The starting design is a 77-residue helical minibinder directed against a Uma2 family endonuclease from Bacteroidota.

Target sequence: MELKIDRPPRTAMEVFRLLPEGTLCEVIENQLYMAPPPNEPHQKISFRLLLQLGNFITDKDLGEVRHSPYGVYLNEENAVEPDIFFVLKRNCGIIHKDGLHGAPDLIIEILSPSNKKHDTITKKLLYERFGVKEYWIVNPETREVIGYELVKGRYSEIAKAIGKLNSRLLDHEFSF

Starting design: GAEEIIKAAEKSLELLKEYKGKLTEKQRELILELAAFLLKQYFKADPKAKEKYEKLVKKYPEEVKELEEFIERIKKQ

Modelled complex:
Amino acid sequence: MELKIDRPPRTAMEVFRLLPEGTLCEVIENQLYMAPPPNEPHQKISFRLLLQLGNFITDKDLGEVRHSPYGVYLNEENAVEPDIFFVLKRNCGIIHKDGLHGAPDLIIEILSPSNKKHDTITKKLLYERFGVKEYWIVNPETREVIGYELVKGRYSEIAKAIGKLNSRLLDHEFSF
Amino acid sequence: GAEEIIKAAEKSLELLKEYKGKLTEKQRELILELAAFLLKQYFKADPKAKEKYEKLVKKYPEEVKELEEFIERIKKQ
Repeated sequence: MELKIDRPPRTAMEVFRLLPEGTLCEVIENQLYMAPPPNEPHQKISFRLLLQLGNFITDKDLGEVRHSPYGVYLNEENAVEPDIFFVLKRNCGIIHKDGLHGAPDLIIEILSPSNKKHDTITKKLLYERFGVKEYWIVNPETREVIGYELVKGRYSEIAKAIGKLNSRLLDHEFSF
Repeated sequence: GAEEIIKAAEKSLELLKEYKGKLTEKQRELILELAAFLLKQYFKADPKAKEKYEKLVKKYPEEVKELEEFIERIKKQ
């Protein structure tokens, strides 16, 4: 698509919307965060998880699974591109042609060297604030998995394991 | 493609020049981030990128200087 820059942008979201399709970029608290392409361990783990989630969710008709690059617009100051996310069937009304307008029900972030603090601190608080029911952090190098469940507006750690992601929301254990 | 990327990068520099003294600090940072991103992508996409960049330096010398200083600040972070 043609990039149109007719006037100075006023917000990070305005810049985000101008970027080429497929750009790895997020807006958090009106700040832009550009990311490099994921490395091999990240890609390997992401594919293994997505394949299992996609098959399980499709077989059970539970909703929709998507992966980055894909814009998830939480509000006018926050847009993310989670590695893998799931939207319950009853919540699929937030799926629009240009991305998700609202919070997915489950998010998986797979760590990269450039994003470890970002995913473990900043995004945890952000997803908690916007009501993401389950948040999973995966270290692709160690295969360590940490999971959080939203309980009365706050995240509570529900899992810490290696090579296993045991989702309460999906009532299923994914192994990788 | 590459032609659209370099045109958008040039437009970003043109905005810095046209709106000199009229931009908020946030707006200036956003334009610089966009320009830096577009030029990085352009250098990956066009083997003749150096020649095109040199023309931009001649056309927008102060704006490119500001952009290069901005890029260096980001590298230290």

The binder meets the target with its first two helices and the loop between them. On helix 1, Ala8, Lys11, Leu15 and Tyr19 follow the target's N-terminal stretch from Leu3 to Pro8, and Leu23 in the connecting loop also rests on target Pro8. Helix 2 lays Leu30, Ile31, Leu34 and Phe37 across a largely nonpolar surface that includes target Pro9, Val15, Leu19 and Met34, while binder Lys26 forms a hydrogen bond to the backbone of target Asn30. All structures and effects on binding described here come from computation rather than experiment. Mutations are always in the binder, and each design is compared with the parent sequence, meaning the best design up to that point.

The first design changes Leu15 to Trp and Phe37 to Leu, and is predicted to boost binding. Leu15 reaches target Arg7 and Pro8, whereas the broad indole also covers Ile5 and Pro9, plausibly because flat aromatic rings sit well against prolines. Leu37 keeps target Leu19 and Met34 but gives up Pro20 and Thr23, and binder Ile5 and Leu38 now meet that proline. Both mutations enter the parent sequence.

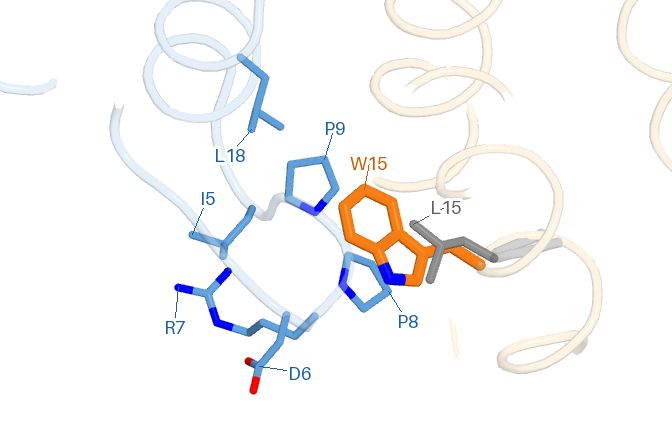
Leu15 to Trp beside target Ile5 through Pro9, with the old side chain in gray, the new one in orange and target residues in blue. These views use one predicted model apiece and draw its polar contacts as dashes; the text counts only contacts that most of the models share.

Combining Leu23 to Asp, Glu33 to Gln and Leu34 to Val sharply diminishes predicted binding. The model cannot place this binder reliably, so its new contacts are unknown. A charge beside target Pro8 could be costly, as could a shorter side chain at 34, where leucine reaches target Val15 and Leu18.

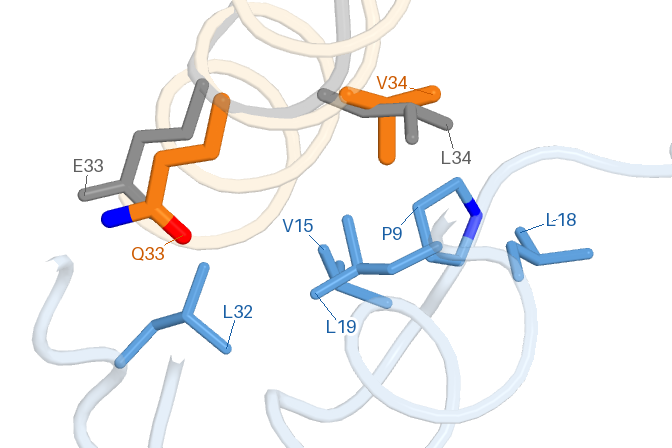
Leu34 to Val and Glu33 to Gln, with target Val15, Leu18, Leu19 and Leu32.

With Ile5 to Val, Tyr19 to Leu and Leu38 to Met, the design comes out behind in the prediction. Val5 only grazes target Pro20, which isoleucine contacts fully, and Leu19 stays on target Pro8. Met38 extends to target Leu3 and Leu19, so wider reach evidently does not guarantee a better design.

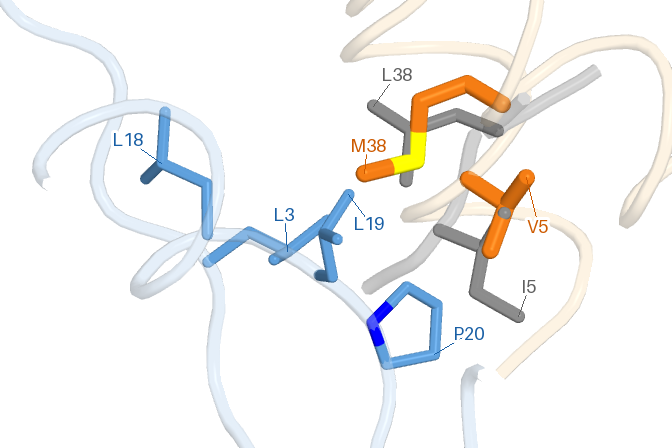
Leu38 to Met and Ile5 to Val, near target Leu3, Leu19 and Pro20.

Trp15 to Lys together with Leu34 to Trp falls far behind in the prediction. No dependable binding arrangement emerges. Lysine lacks the flat face that covers the target's prolines, and tryptophan may be too bulky beside target Val15 and Leu18.

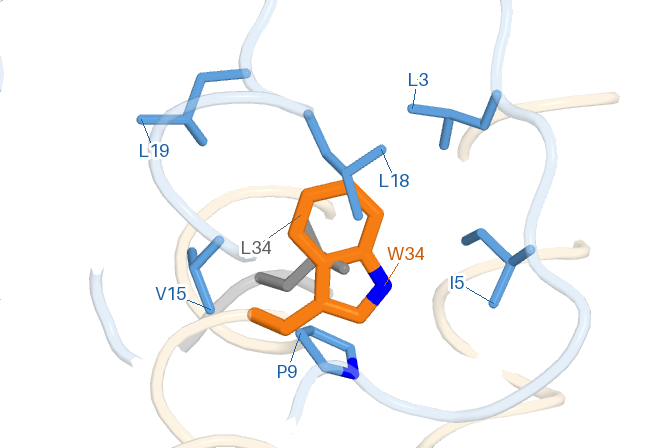
Leu34 to Trp among target Leu3, Val15, Leu18 and Leu19.

Changing Trp15 to Phe and Glu33 to Leu is predicted to diminish binding greatly. The smaller ring touches target Asp6 but loses Pro9, while Leu33 meets target Leu32 as glutamate does. Binder Lys26 also loses its hydrogen bond to target Asn30, and Gln27 leaves target Arg10, suggesting that the start of helix 2 sits less well.

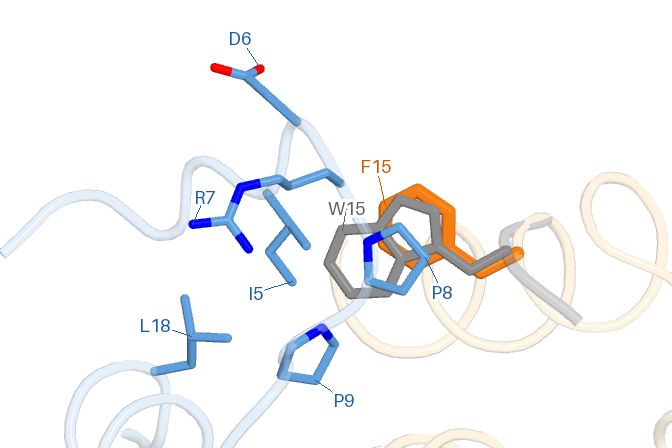
Trp15 to Phe along target Ile5 through Pro9.

The design carrying Gln27 to Leu and Gln41 to Lys comes out well behind in the prediction. Its position on the target is uncertain. In the parent, Gln27 lies against target Arg10, and Gln41 touches target Pro20 and hydrogen-bonds to Thr23. Either site may depend on a polar group that the replacement cannot mimic.

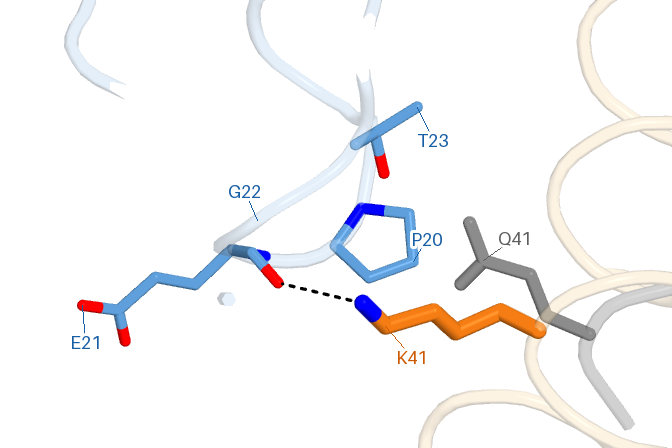
Gln41 to Lys beside target Pro20 through Thr23.

Leu30 to Ile, Ile31 to Phe and Leu37 to His together bring a steep drop in predicted binding. The modelled complex is too uncertain to interpret. Branching near the backbone may disturb the fit of Leu30 against target Pro9 through Ala12 and Val15. The other mutations add bulk by target Pro8 and Pro9, and polarity by target Leu19 and Met34.

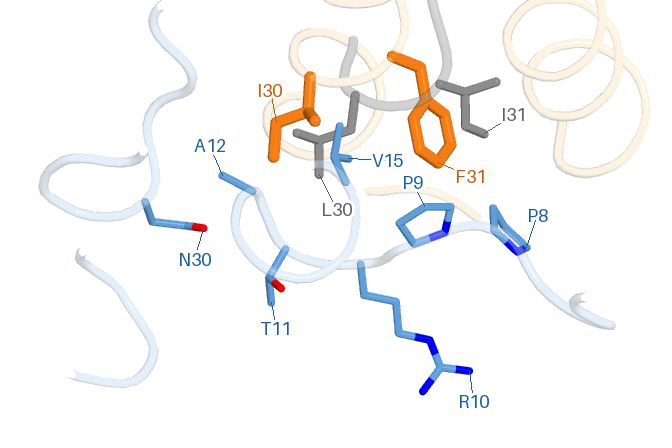
Leu30 to Ile and Ile31 to Phe, with target Pro8 through Ala12 and Val15.

Mutating Lys26 to Phe, Ile31 to Thr and Leu34 to Phe puts the design ahead in the prediction. Phe34 adds target Leu3 and Leu19 to its contacts with Val15 and Leu18, apparently filling more of this hydrophobic patch. Phe26 rests against target Asn30 in place of lysine's hydrogen bonds to Asn30 and Gln31, and Thr31 merely brushes target Pro8 and Pro9. Binder Glu4 also gains a hydrogen bond to the backbone of target Met1. The individual contributions are unresolved, and all three mutations are carried forward.

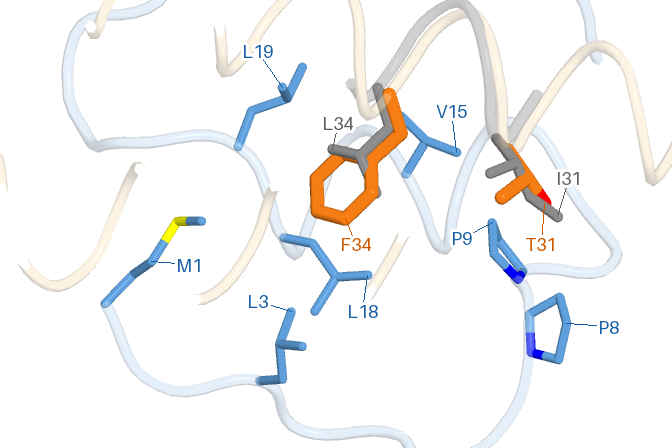
Leu34 to Phe and Ile31 to Thr, with target Leu3, Pro8, Pro9, Val15, Leu18 and Leu19.

Leu23 to Lys with Leu37 to Met is predicted to diminish binding substantially. Met37 retains leucine's partners, target Leu19 and Met34, whereas Lys23 loses hold of target Pro8. Together with the earlier aspartate, this hints that charge suits position 23 poorly.

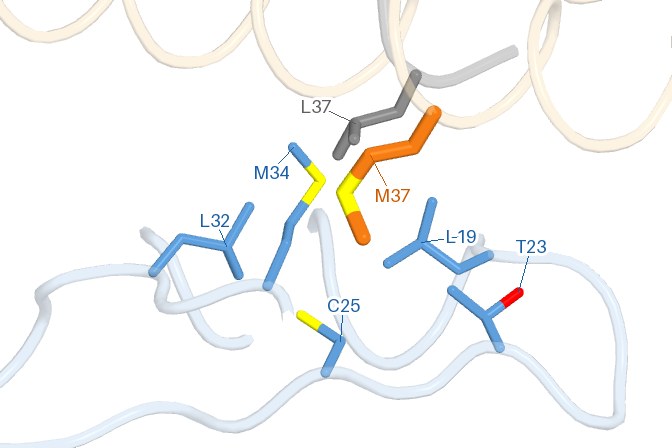
Leu37 to Met near target Leu19, Thr23 and Met34.

When Leu30 to Phe is paired with Leu38 to Met, predicted binding declines. Both keep their target partners, but binder Ile5, Ala8 and Phe26 lose contact with target Pro20, Leu3 and Asn30, respectively. The larger side chains may hold the binder slightly away from the surface.

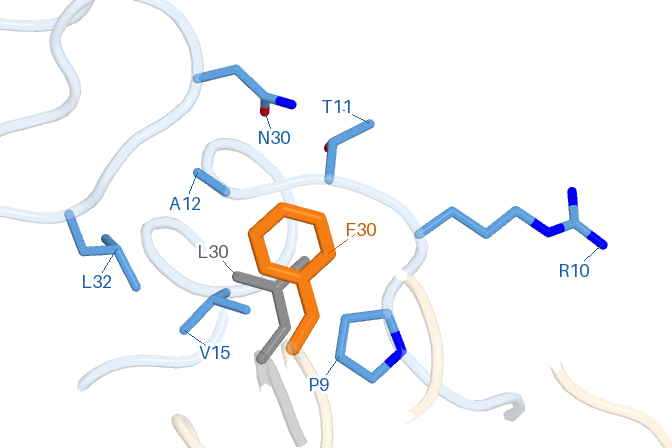
Leu30 to Phe against target Pro9 through Ala12 and Val15.

A design with Phe26 to Ala and Leu30 to Ile also comes out behind in the prediction. Alanine no longer reaches target Asn30, and Ile30 keeps target Pro9 and Thr11 while losing Arg10, Ala12 and Val15. Since leucine and isoleucine are isomers, shape seems to matter at 30.

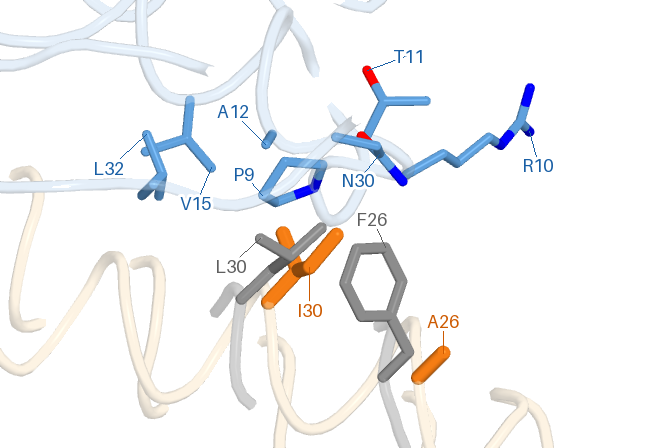
Leu30 to Ile and Phe26 to Ala, with target Pro9 through Ala12, Val15 and Asn30.

Tyr19 to Phe and Leu23 to Gln leave predicted binding about the same. Both still contact target Pro8, suggesting that the tyrosine hydroxyl is dispensable and that position 23 accepts an uncharged polar residue. The parent sequence is retained.

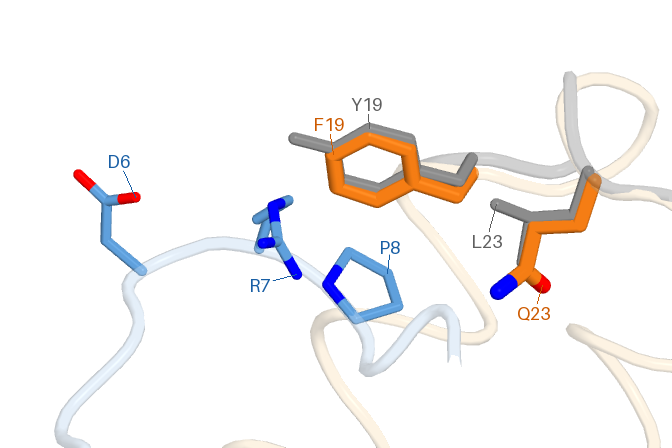
Tyr19 to Phe and Leu23 to Gln around target Pro8.

The pairing of Gln27 to Glu and Glu33 to Ala is predicted to boost binding. Glu27 keeps the contact with target Arg10 and may benefit from its opposite charge, although no salt bridge is seen. Ala33 only skims target Leu32 and Met34, but removing a carboxylate from beside these nonpolar residues could also help. Both mutations join the parent sequence.

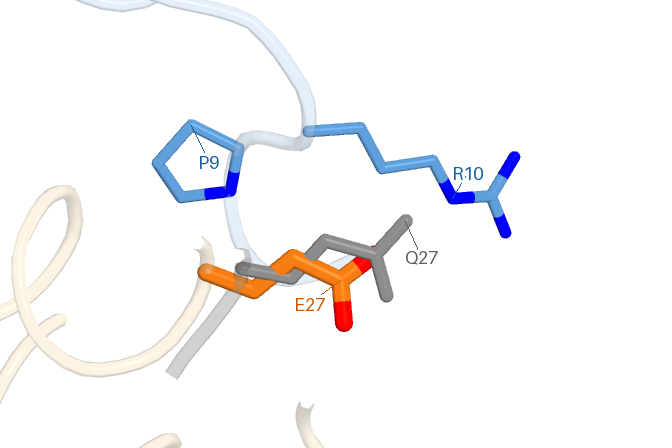
Gln27 to Glu beside target Pro9 and Arg10.

Phe34 to Leu with Lys40 to Glu makes little difference to predicted binding. Leu34 keeps target Val15 and Leu18 but loses Leu3 and Leu19, and Glu40 gives up faint contacts with target Ala35 and Pro37. Unless the mutations offset each other, the ring at 34 is not essential here. Neither is kept.

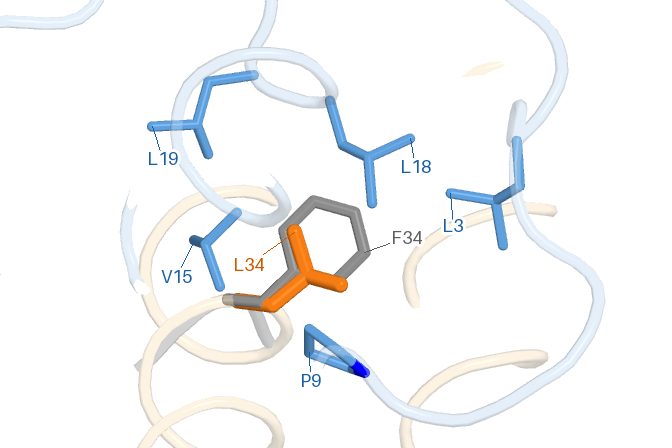
Phe34 to Leu among target Leu3, Val15, Leu18 and Leu19.

Phe26 to Ala, Thr31 to Ile and Phe34 to Arg send the design far behind in the prediction. Ile31 regains fuller contact with target Pro8 and Pro9, but Ala26 leaves target Asn30, and Arg34 loses target Leu3 and Leu19. Although arginine hydrogen-bonds to the backbone of target Leu18, placing its charge in a hydrophobic patch is probably costly. Binder Trp15 also loses target Ile5 and Asp6.

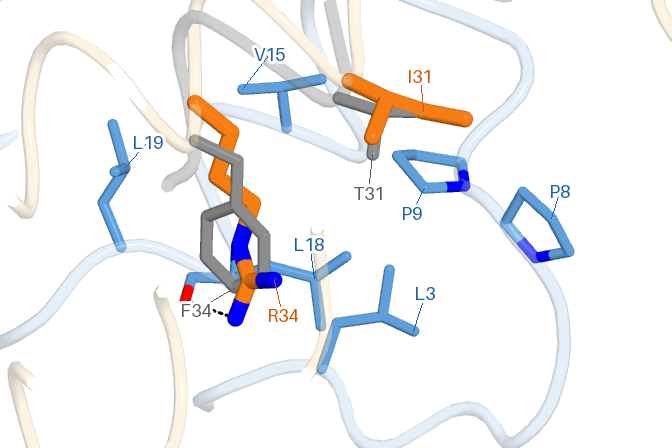
Phe34 to Arg and Thr31 to Ile, with target Pro8, Pro9, Val15, Leu18 and Leu19.

With Glu25 to Pro and Glu66 to Ala, the prediction is essentially unchanged, and the parent stands. Neither position contacts the target consistently, before or after. Proline is probably tolerated because it falls at the start of helix 2.

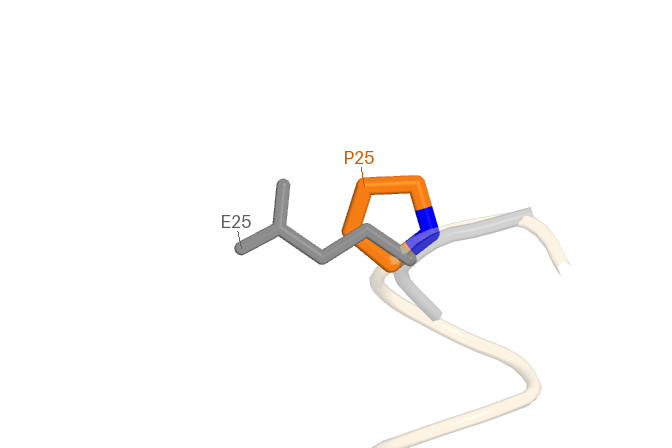
Glu25 to Pro, with no target residue close enough to be drawn.

Ser12 to Ala and Glu29 to Asp come out level with the parent sequence in the prediction. These conservative mutations, in helices 1 and 2, neither make nor break a lasting target contact, and they are not adopted.

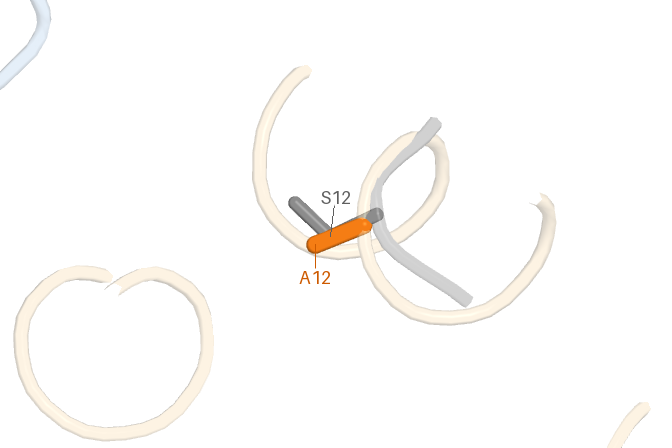
Ser12 to Ala, with no target residue near enough to show.

Glu4 to Arg combined with Leu38 to Phe is predicted to diminish binding markedly. Arg4 loses the hydrogen bond to the backbone of target Met1. Phe38 spreads from target Pro20 onto Leu18 and Leu19, while binder Ile5 loses Pro20 and Phe34 loses Leu19, so the ring may crowd out its neighbours.

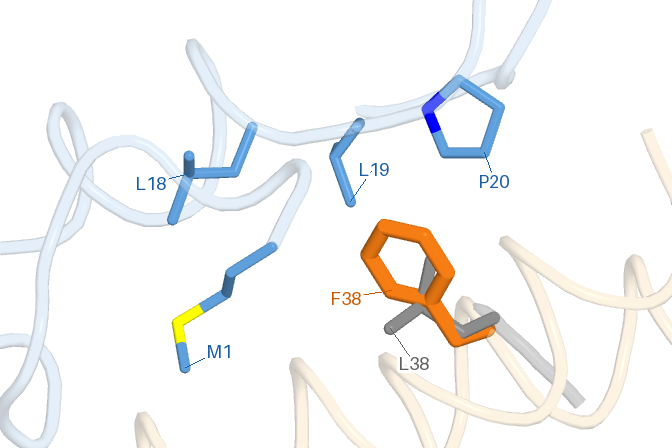
Leu38 to Phe beside target Met1, Leu18, Leu19 and Pro20.

The best design overall is the parent sequence carrying Trp15, Phe26, Glu27, Thr31, Ala33, Phe34 and Leu37. It comes out far ahead of the start in the prediction, with a confidently modelled interface.

Final design: GAEEIIKAAEKSLEWLKEYKGKLTEFERELTLAFAALLLKQYFKADPKAKEKYEKLVKKYPEEVKELEEFIERIKKQ

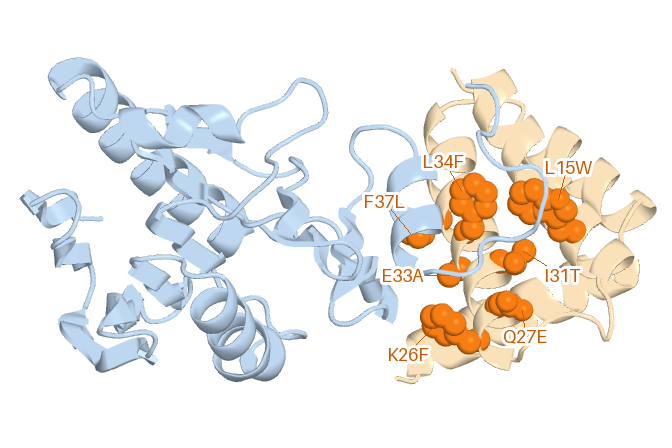
The final complex, with the target in pale blue, the binder in pale orange and side chains that differ from the start as orange spheres.

The predictions favor a well-fitted hydrophobic interface, although the mutations were made in groups and each preference is therefore an inference. Along the target's stretch from Ile5 to Pro9, they favor tryptophan at binder position 15, with an aromatic ring at 19 and an uncharged residue at 23 against Pro8. On helix 2 they favor leucine at 30 against target Pro9 through Ala12 and Val15, phenylalanine or leucine at 34 against Val15 and Leu18, leucine at 37 against Leu19 and Met34, and leucine at 38 against Pro20. At the edges, the preferred design has Glu4 by target Met1, Phe26 by Asn30, Glu27 by Arg10 and a small residue at 33, and it retains Gln41. The predictions argue against charge at 15, 23 or 34, valine or tryptophan at 34, isoleucine or phenylalanine at 30, and anything larger than leucine at 38.